Designing a minibinder against ribosomal protein uS9c

The target is uS9c, a protein of the small subunit of the chloroplast ribosome, from green algae of the order Bryopsidales. The sequence used here may represent just one domain.

Target sequence: MNIYIGRRKKSIARVKLLTQYKKASIVINNLEYEKYFQFNIYQIDTLLKPFEILNINNLPNLQIKVSGGGLSVQSKACQLAIARFLQTQNSSYRQLLKPKDLLKQDSRNKERRKYGLKKARKAPQFSKR

The site is a stretch of helices and loops running roughly from target E32 to L59, with both hydrophobic and charged side chains. The binder is a helical protein of 63 residues.

Starting binder sequence: MSEKELRELIRELIEKYKREPGLSFKTPVKIRILEAMLRALPKNASKEERERYLENVRRIIAQ

Predicted structure:
């Protein structure tokens, strides 16, 4: 069983396909995805963007485990993990997903903050900010 | 707004969006969320829960 990983800032999402597809639904941390994101249309739209881009109307049954960060950041991590899953289902999907920044893993901000310890005392040691 | 009134509002919105599917490019997502809210709203929802649901309904309408 393959697991697809998406990372955004401090959030890590792990996606796998379930074989029971009669009730199309995405389950996140044991909750329906709508309930997990508290019915907030901004985060739910972010989550479903890959399906929208690919014109997929029948959502697969996905299990997602996500941790770290807030709900907004988690929705992006889930989106990235879903995009990676979809790209493996059909190679042509990569071409459609790549320009929308859906195949990118963003760990730069975390590493920058760690390297930015040189800037912890901004007043005397600020070099570029 | 009572729990019963909130359910009727959500049902009316679902029917509105289903009758006019080209009303918004987000219409399918709006319907999905509204249907999920209707499933999840408890019968004896607290005032705070009802206010949160209403806020989300407002966000959906605004999109």
């Amino acid at each position: 069983m393959n697991i697809y990983i998406g990372r955004r800032k401090k959030s890590i999402a792990r996606v796998k396909l379930l074989t029971q597809y009669k009730k199309a639904s995405i389950v996140i941390n044991n909750l329906e995805y709508e309930k997990y994101f508290q019915f907030n249309i901004y985060q739910i739209d972010t989550l479903l963007k890959p399906f929208e881009i690919l014109n997929i109307n029948n959502l697969p049954n996905l299990q997602i485990k996500v941790s770290g960060g807030g709900l907004s950041v988690q929705s992006k991590a889930c989106q990235l993990a879903i995009a990676r899953f979809l790209q493996t289902q059909n190679s042509s999907y990569r071409q459609l997903l790549k320009p929308k920044d859906l195949l990118k893993q963003d760990s730069r901000n975390k590493e920058r903050r760690k390297y930015g310890l040189k800037k912890a005392r901004k007043a005397p040691q600020f070099s570029k900010r | 707004m009572s729990e019963k009134e909130l359910r009727e509002l959500i049902r009316e919105l679902i029917e509105k969006y289903k009758r006019e599917p080209g009303l918004s490019f987000k219409t399918p997502v709006k319907i999905r969320i509204l249907e999920a809210m209707l499933r999840a709203l408890p019968k004896n929802a607290s005032k705070e829960e009802r206010e949160r649901y209403l806020e989300n309904v407002r966000r959906i309408i605004a999109q």

Every structure and outcome here is a computational prediction, with no experimental check. Each trial mutates the working design, meaning the best so far, and is compared with it. Mutations are always in the binder, which initially meets the target through its second and third helices and its final residue.

Trial 1 changes A to V at position 40, in the second helix, and is predicted to be unfavorable for binding. The alanine rests against target F39, and valine keeps that contact while also reaching target K35. A branched, nonpolar group may sit poorly beside this charged neighbor, and valine also favors helices less than alanine does. The starting design stays.

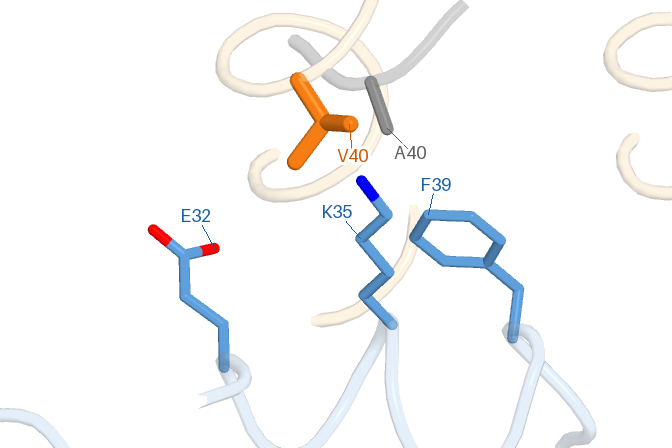
A to V at position 40 near target E32, K35 and F39, with the old side chain gray, the new one orange and target residues blue, as in all the close-ups. Throughout, dashed lines are the polar contacts of just the one model drawn; the text goes by what most predictions agree on, which may be fewer bonds.

Trial 2 combines F to L at position 25, V to A at position 29 and I to V at position 60. The set appears severely detrimental to predicted binding, and no reliable complex emerges. Previously, binder F25 grazed target E52, binder V29 lay loosely over target I41, I44, D45 and L48, and binder I60 rested on target I41. Each mutation shrinks a hydrophobic side chain, so together they may leave too little surface to bury.

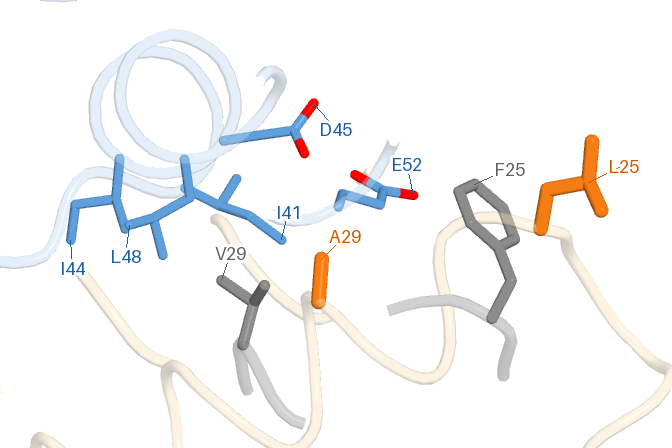
V to A at position 29 and F to L at position 25, with target I41, I44, D45, L48 and E52.

Trial 3, A to N at position 40, makes predicted binding stronger. Asparagine keeps the contact with target F39 and adds a hydrogen bond to target E32, although binder K30 slips off target I41. A small polar side chain plausibly suits this border between an aromatic ring and charged residues. Binder N40 enters the working design.

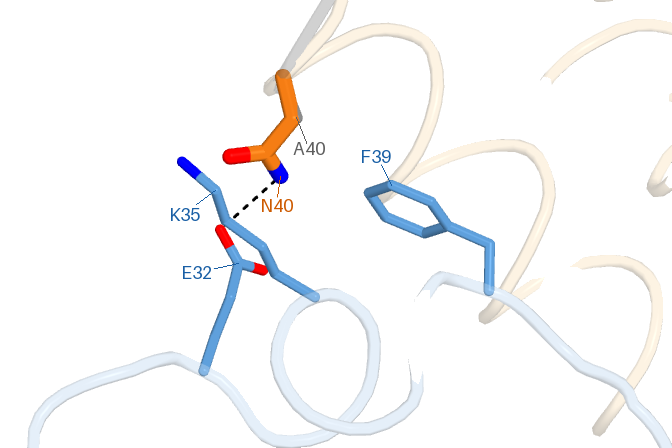
A to N at position 40, with target E32, K35 and F39.

Trial 4 changes M to Q at position 37, in the second helix, and is predicted to be highly unfavorable. The methionine lies against target F39, while the variant has no dependable docked arrangement. A polar amide may cover the ring less well in this particular design, but without a trustworthy structure that remains a guess.

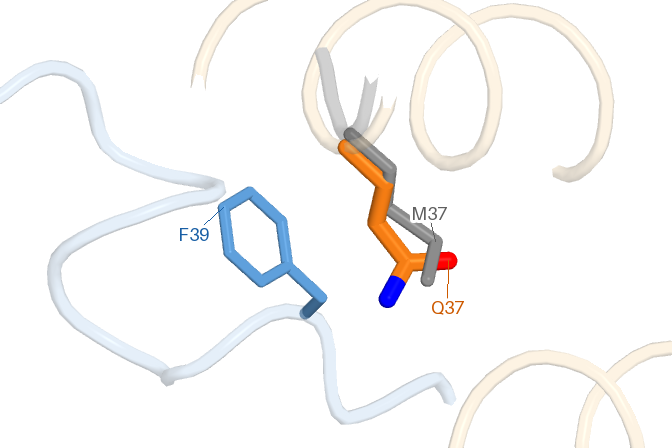
M to Q at position 37 beside target F39, with the variant laid onto the earlier design's pose.

Trial 5 brings together M to L at position 37, N to Q at position 40 and Y to W at position 53. It appears strongly detrimental to modelled binding. All the new side chains still touch target F39, and binder Q40 keeps the hydrogen bond to target E32 while reaching target K35. Binder K30 regains target I41, but binder N56 loses its hydrogen bond to the backbone of target Q38. Reshaping so much around one ring may disturb the fit, though no single mutation can be blamed.

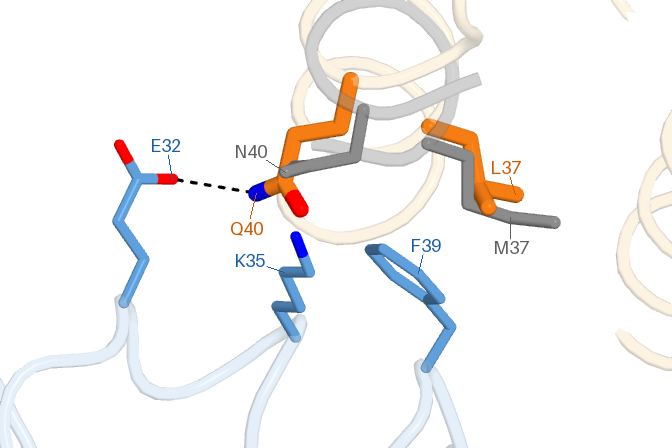
N to Q at position 40 and M to L at position 37, with target E32, K35 and F39.

Trial 6 makes M to R at position 37, R to Q at position 59 and Q to N at position 63. Predicted binding becomes much weaker, and the binder cannot be placed with confidence. The old residues met target F39, brushed target N40 through Y42, and rested on target I41 and Y42, respectively. Putting a charge against the target's F39 could be costly, as could shortening the binder's last side chain, but the trial cannot separate these effects.

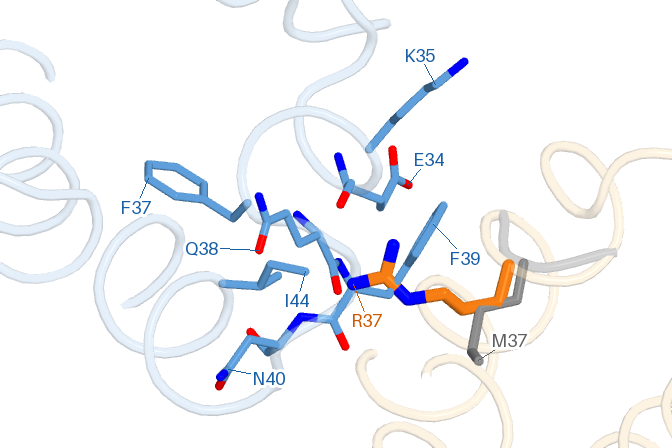
M to R at position 37 near target E34, K35, F39 and I44, with the variant laid onto the earlier design's pose.

Trial 7, Q to F at position 63, is predicted to be favorable. At the binder's C-terminus, glutamine already touches target I41 and Y42. Phenylalanine keeps those contacts and extends to target D45. Its ring probably covers the exposed isoleucine and tyrosine better than an amide can. Binder F63 joins N40 in the working design.

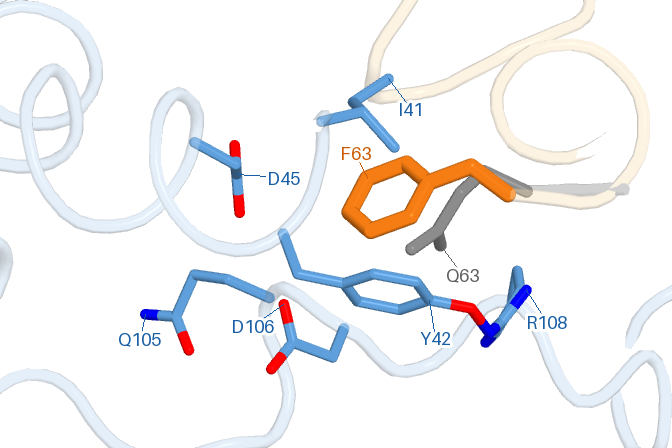
Q to F at position 63 near target I41, Y42 and D45, with the old binder laid onto the new pose.

Trial 8 combines A to G at position 36, I to Y at position 60 and F to Q at position 63. It appears very detrimental to predicted binding and yields no credible complex. Binder A36 had nestled against target E34 and F39, and binder I60 against target I41. Glycine removes a methyl group and can loosen a helix, tyrosine may crowd the target's I41, and glutamine undoes the preceding gain. Any of these could contribute.

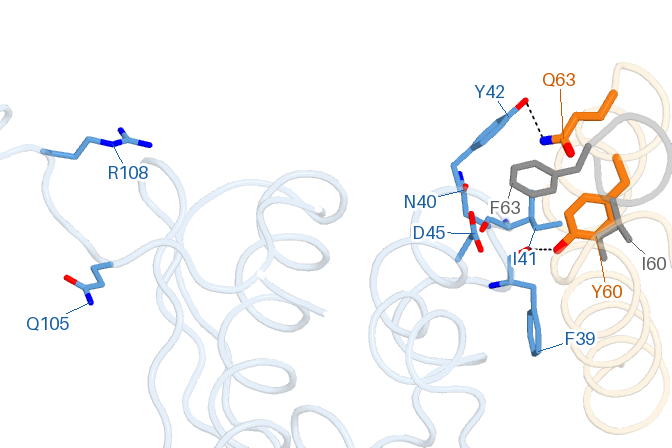
F to Q at position 63 and I to Y at position 60, near target F39, I41, Y42 and D45.

Trial 9 introduces R to K at position 39, N to D at position 40 and F to R at position 63, and makes predicted binding weaker. Binder R39 had salt bridges to target E32 and E34, which lysine fails to hold here. Binder D40 trades the hydrogen bond to target E32 for a salt bridge with target K35, and binder R63 pairs with target D45 while still touching target I41 and Y42. Packing also shifts elsewhere. The new charge pairs evidently do not make up for what is lost.

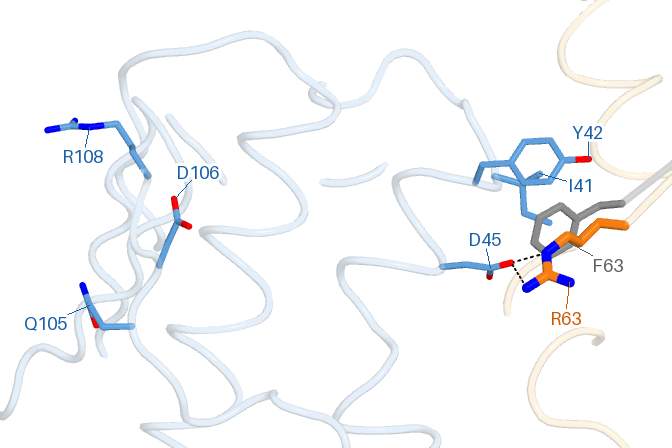
F to R at position 63, near target I41, Y42 and D45.

Trial 10 changes R to Q at position 59, A to V at position 62 and F to E at position 63. The combination is predicted to be unfavorable. Binder position 59 remains marginal, and position 62 has no stable contact either way. Binder E63 hydrogen-bonds to target Y42 but no longer reaches target D45, and binder K26 loses a salt bridge to target E52. Replacing the ring with an acid near the target's D45 is a plausible cause, though it is not isolated.

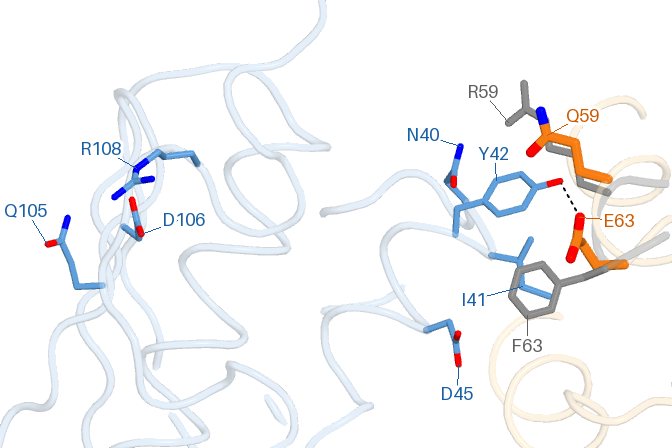
F to E at position 63 and R to Q at position 59, near target N40, I41, Y42 and D45.

Trial 11, R to A at position 39, appears detrimental to predicted binding. Alanine cannot reach target E32 or E34, so the arginine's salt bridges vanish, and binder N40 also loses its hydrogen bond to target E32. This single mutation suggests that a long, positive side chain is useful opposite these glutamates.

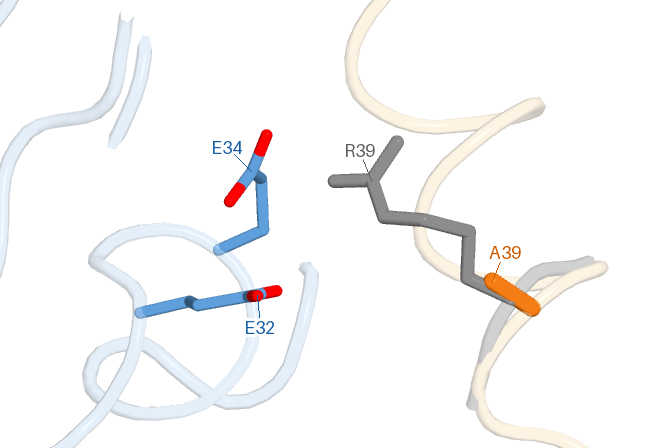
R to A at position 39, with target E32 and E34.

Trial 12, N to S at position 40, makes predicted binding essentially no different. Serine still touches target F39 but lacks the hydrogen bond to target E32. That bond therefore seems dispensable, and being small and polar may matter more here than having a particular partner. The working design keeps N40.

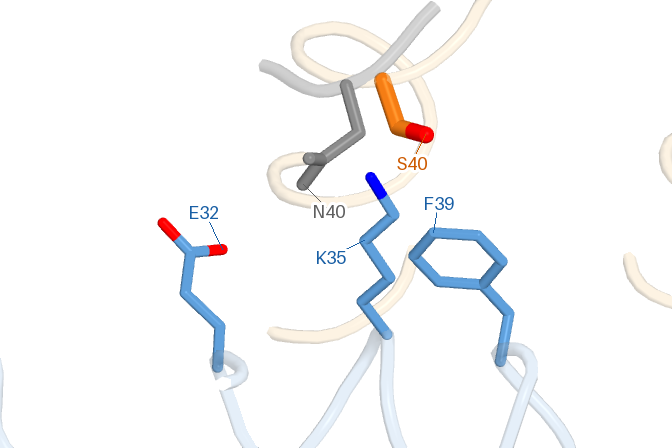
N to S at position 40, with target E32, K35 and F39.

Trial 13 changes V to Q at position 29, in the second helix, and is predicted to have little effect. Where valine only skims the target, glutamine settles against target D45 and L48. Binder N40 gains a hydrogen bond to target K35, while binder R39 loses its salt bridge to target E34. The extra reach may be offset by placing a polar group on a largely hydrophobic surface. Valine is retained.

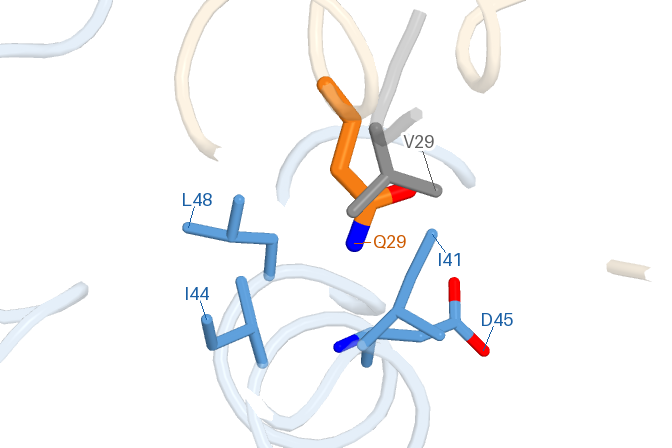
V to Q at position 29, with target I41, I44, D45 and L48.

Trial 14 combines P to K at position 28, V to M at position 29 and M to Q at position 37, and appears beneficial to predicted binding. Binder M29 lies firmly across target I41, I44, D45 and L48, where valine was loose. Binder K28 just brushes target N57, whereas proline had no lasting contact, and binder Q37 stays on target F39. Nearby, binder F25 now presses on target L48 and F51, and binder K26 on target E52.

Methionine may fill a gap, and removing proline may regularize the helix, but neither is tested alone. The same glutamine at position 37 fared very badly in trial 4, so its effect depends on context in a way the contacts do not explain. All three mutations pass into the working design.

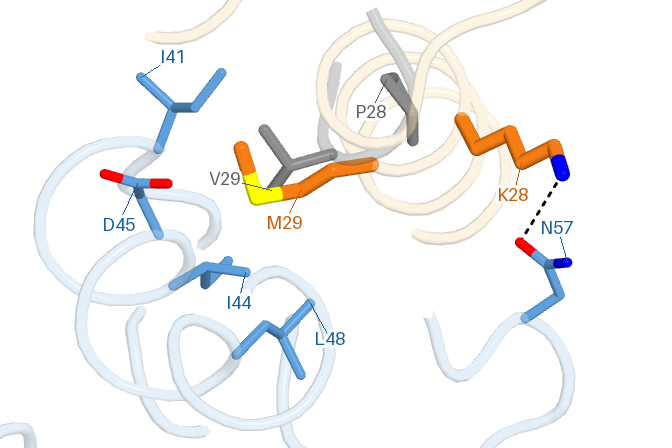
V to M at position 29 and P to K at position 28, with target I41, I44, D45, L48 and N57.

Trial 15 makes L to P at position 23, K to R at position 28 and N to D at position 40, leaving predicted binding about the same. Binder position 23, in a loop, stays clear of the target, while binder R28 gains a hydrogen bond to target N57. Binder D40 exchanges hydrogen bonds to target E32 and K35 for a salt bridge with the latter. These polar exchanges may simply balance, and none is kept.

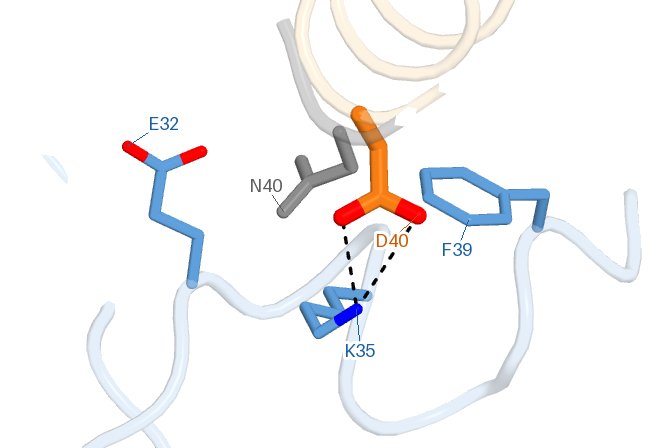
N to D at position 40, with target E32, K35 and F39.

Trial 16, F to V at position 25, is predicted to be unfavorable. In the second helix, phenylalanine spans target L48, F51 and E52, but valine reaches only the glutamate. Binder K26 also loses its salt bridge to target D45 and its packing on target E52. The smaller side chain probably leaves the target's L48 and F51 uncovered.

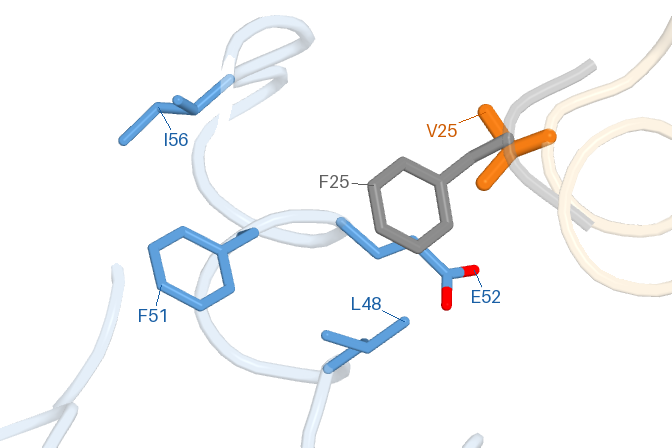
F to V at position 25, with target L48, F51, E52 and I56.

Trial 17, M to F at position 29, appears highly detrimental to modelled binding. Phenylalanine touches the same target residues, I41, I44, D45 and L48, while binder K26 loses the same contacts as in trial 16. These changes alone hardly explain so large a drop. A rigid ring may fit poorly where flexible methionine can adapt.

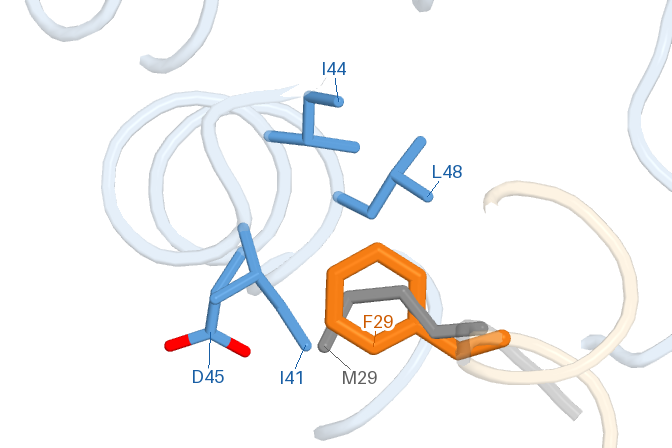
M to F at position 29, with target I41, I44, D45 and L48.

Trial 18 combines K to I at position 28, R to K at position 39 and F to I at position 63, and makes predicted binding no different overall. Binder I28, like the lysine, only grazes target N57. Binder K39 keeps the salt bridge to target E32 but not E34, and binder N40 loses its bond to target E32. Binder I63 covers target I41 and Y42 without reaching D45. Preserving positive charge at 39 and hydrophobicity at 63 may be enough here. The working design is unchanged.

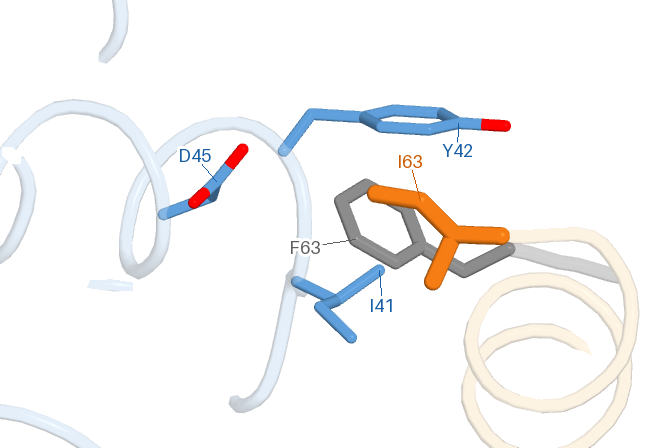
F to I at position 63, with target I41, Y42 and D45.

Trial 19, K to S at position 26, is predicted to have no appreciable effect. Lysine forms salt bridges with target D45 and E52 but also sits near the like-charged target K49, whereas serine makes no persistent contact. Attraction and repulsion may roughly cancel. This also suggests that the lysine's lost contacts were not the main problem in trials 16 and 17.

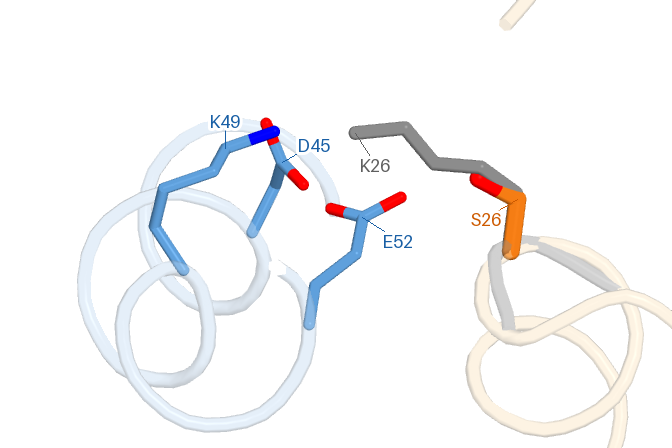
K to S at position 26, with target D45, K49 and E52.

The best design is the one from trial 14, carrying K28, M29, Q37, N40 and F63. It is predicted to bind far better than the starting design, and its interface is modelled with confidence.

Final binder sequence: MSEKELRELIRELIEKYKREPGLSFKTKMKIRILEAQLRNLPKNASKEERERYLENVRRIIAF

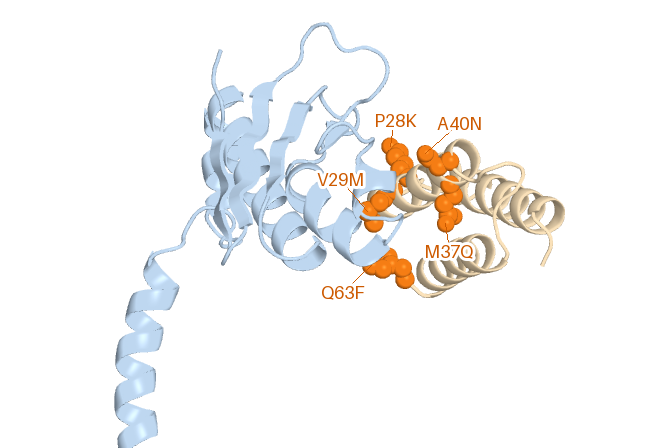
The final complex, with the target pale blue, the binder pale orange and side chains that differ from the start as orange spheres.

The predictions favor a binder that covers the target's exposed hydrophobic residues with well-fitted side chains. That means a large hydrophobe such as phenylalanine at binder position 25 for target L48 and F51, flexible methionine at 29 for target I41, I44 and L48, and phenylalanine, or perhaps isoleucine, at 63 for target I41 and Y42. Binder I33, A36, Y53, N56 and I60 complete the packing around target F39 and I41, although none was mutated alone. At the polar edge, the predictions favor a positive residue at binder position 39 for target E32 and E34, and a small polar one, asparagine or serine, at 40. Binder positions 26 and 28 look tolerant.

The predictions argue against valine at binder position 25 or 40, phenylalanine at 29 and alanine at 39, and less directly against a charge at 63. Binder position 37 calls for caution, since every change there fared badly except glutamine accompanied by K28 and M29. An added hydrogen bond or salt bridge is not, by itself, a dependable sign of better predicted binding.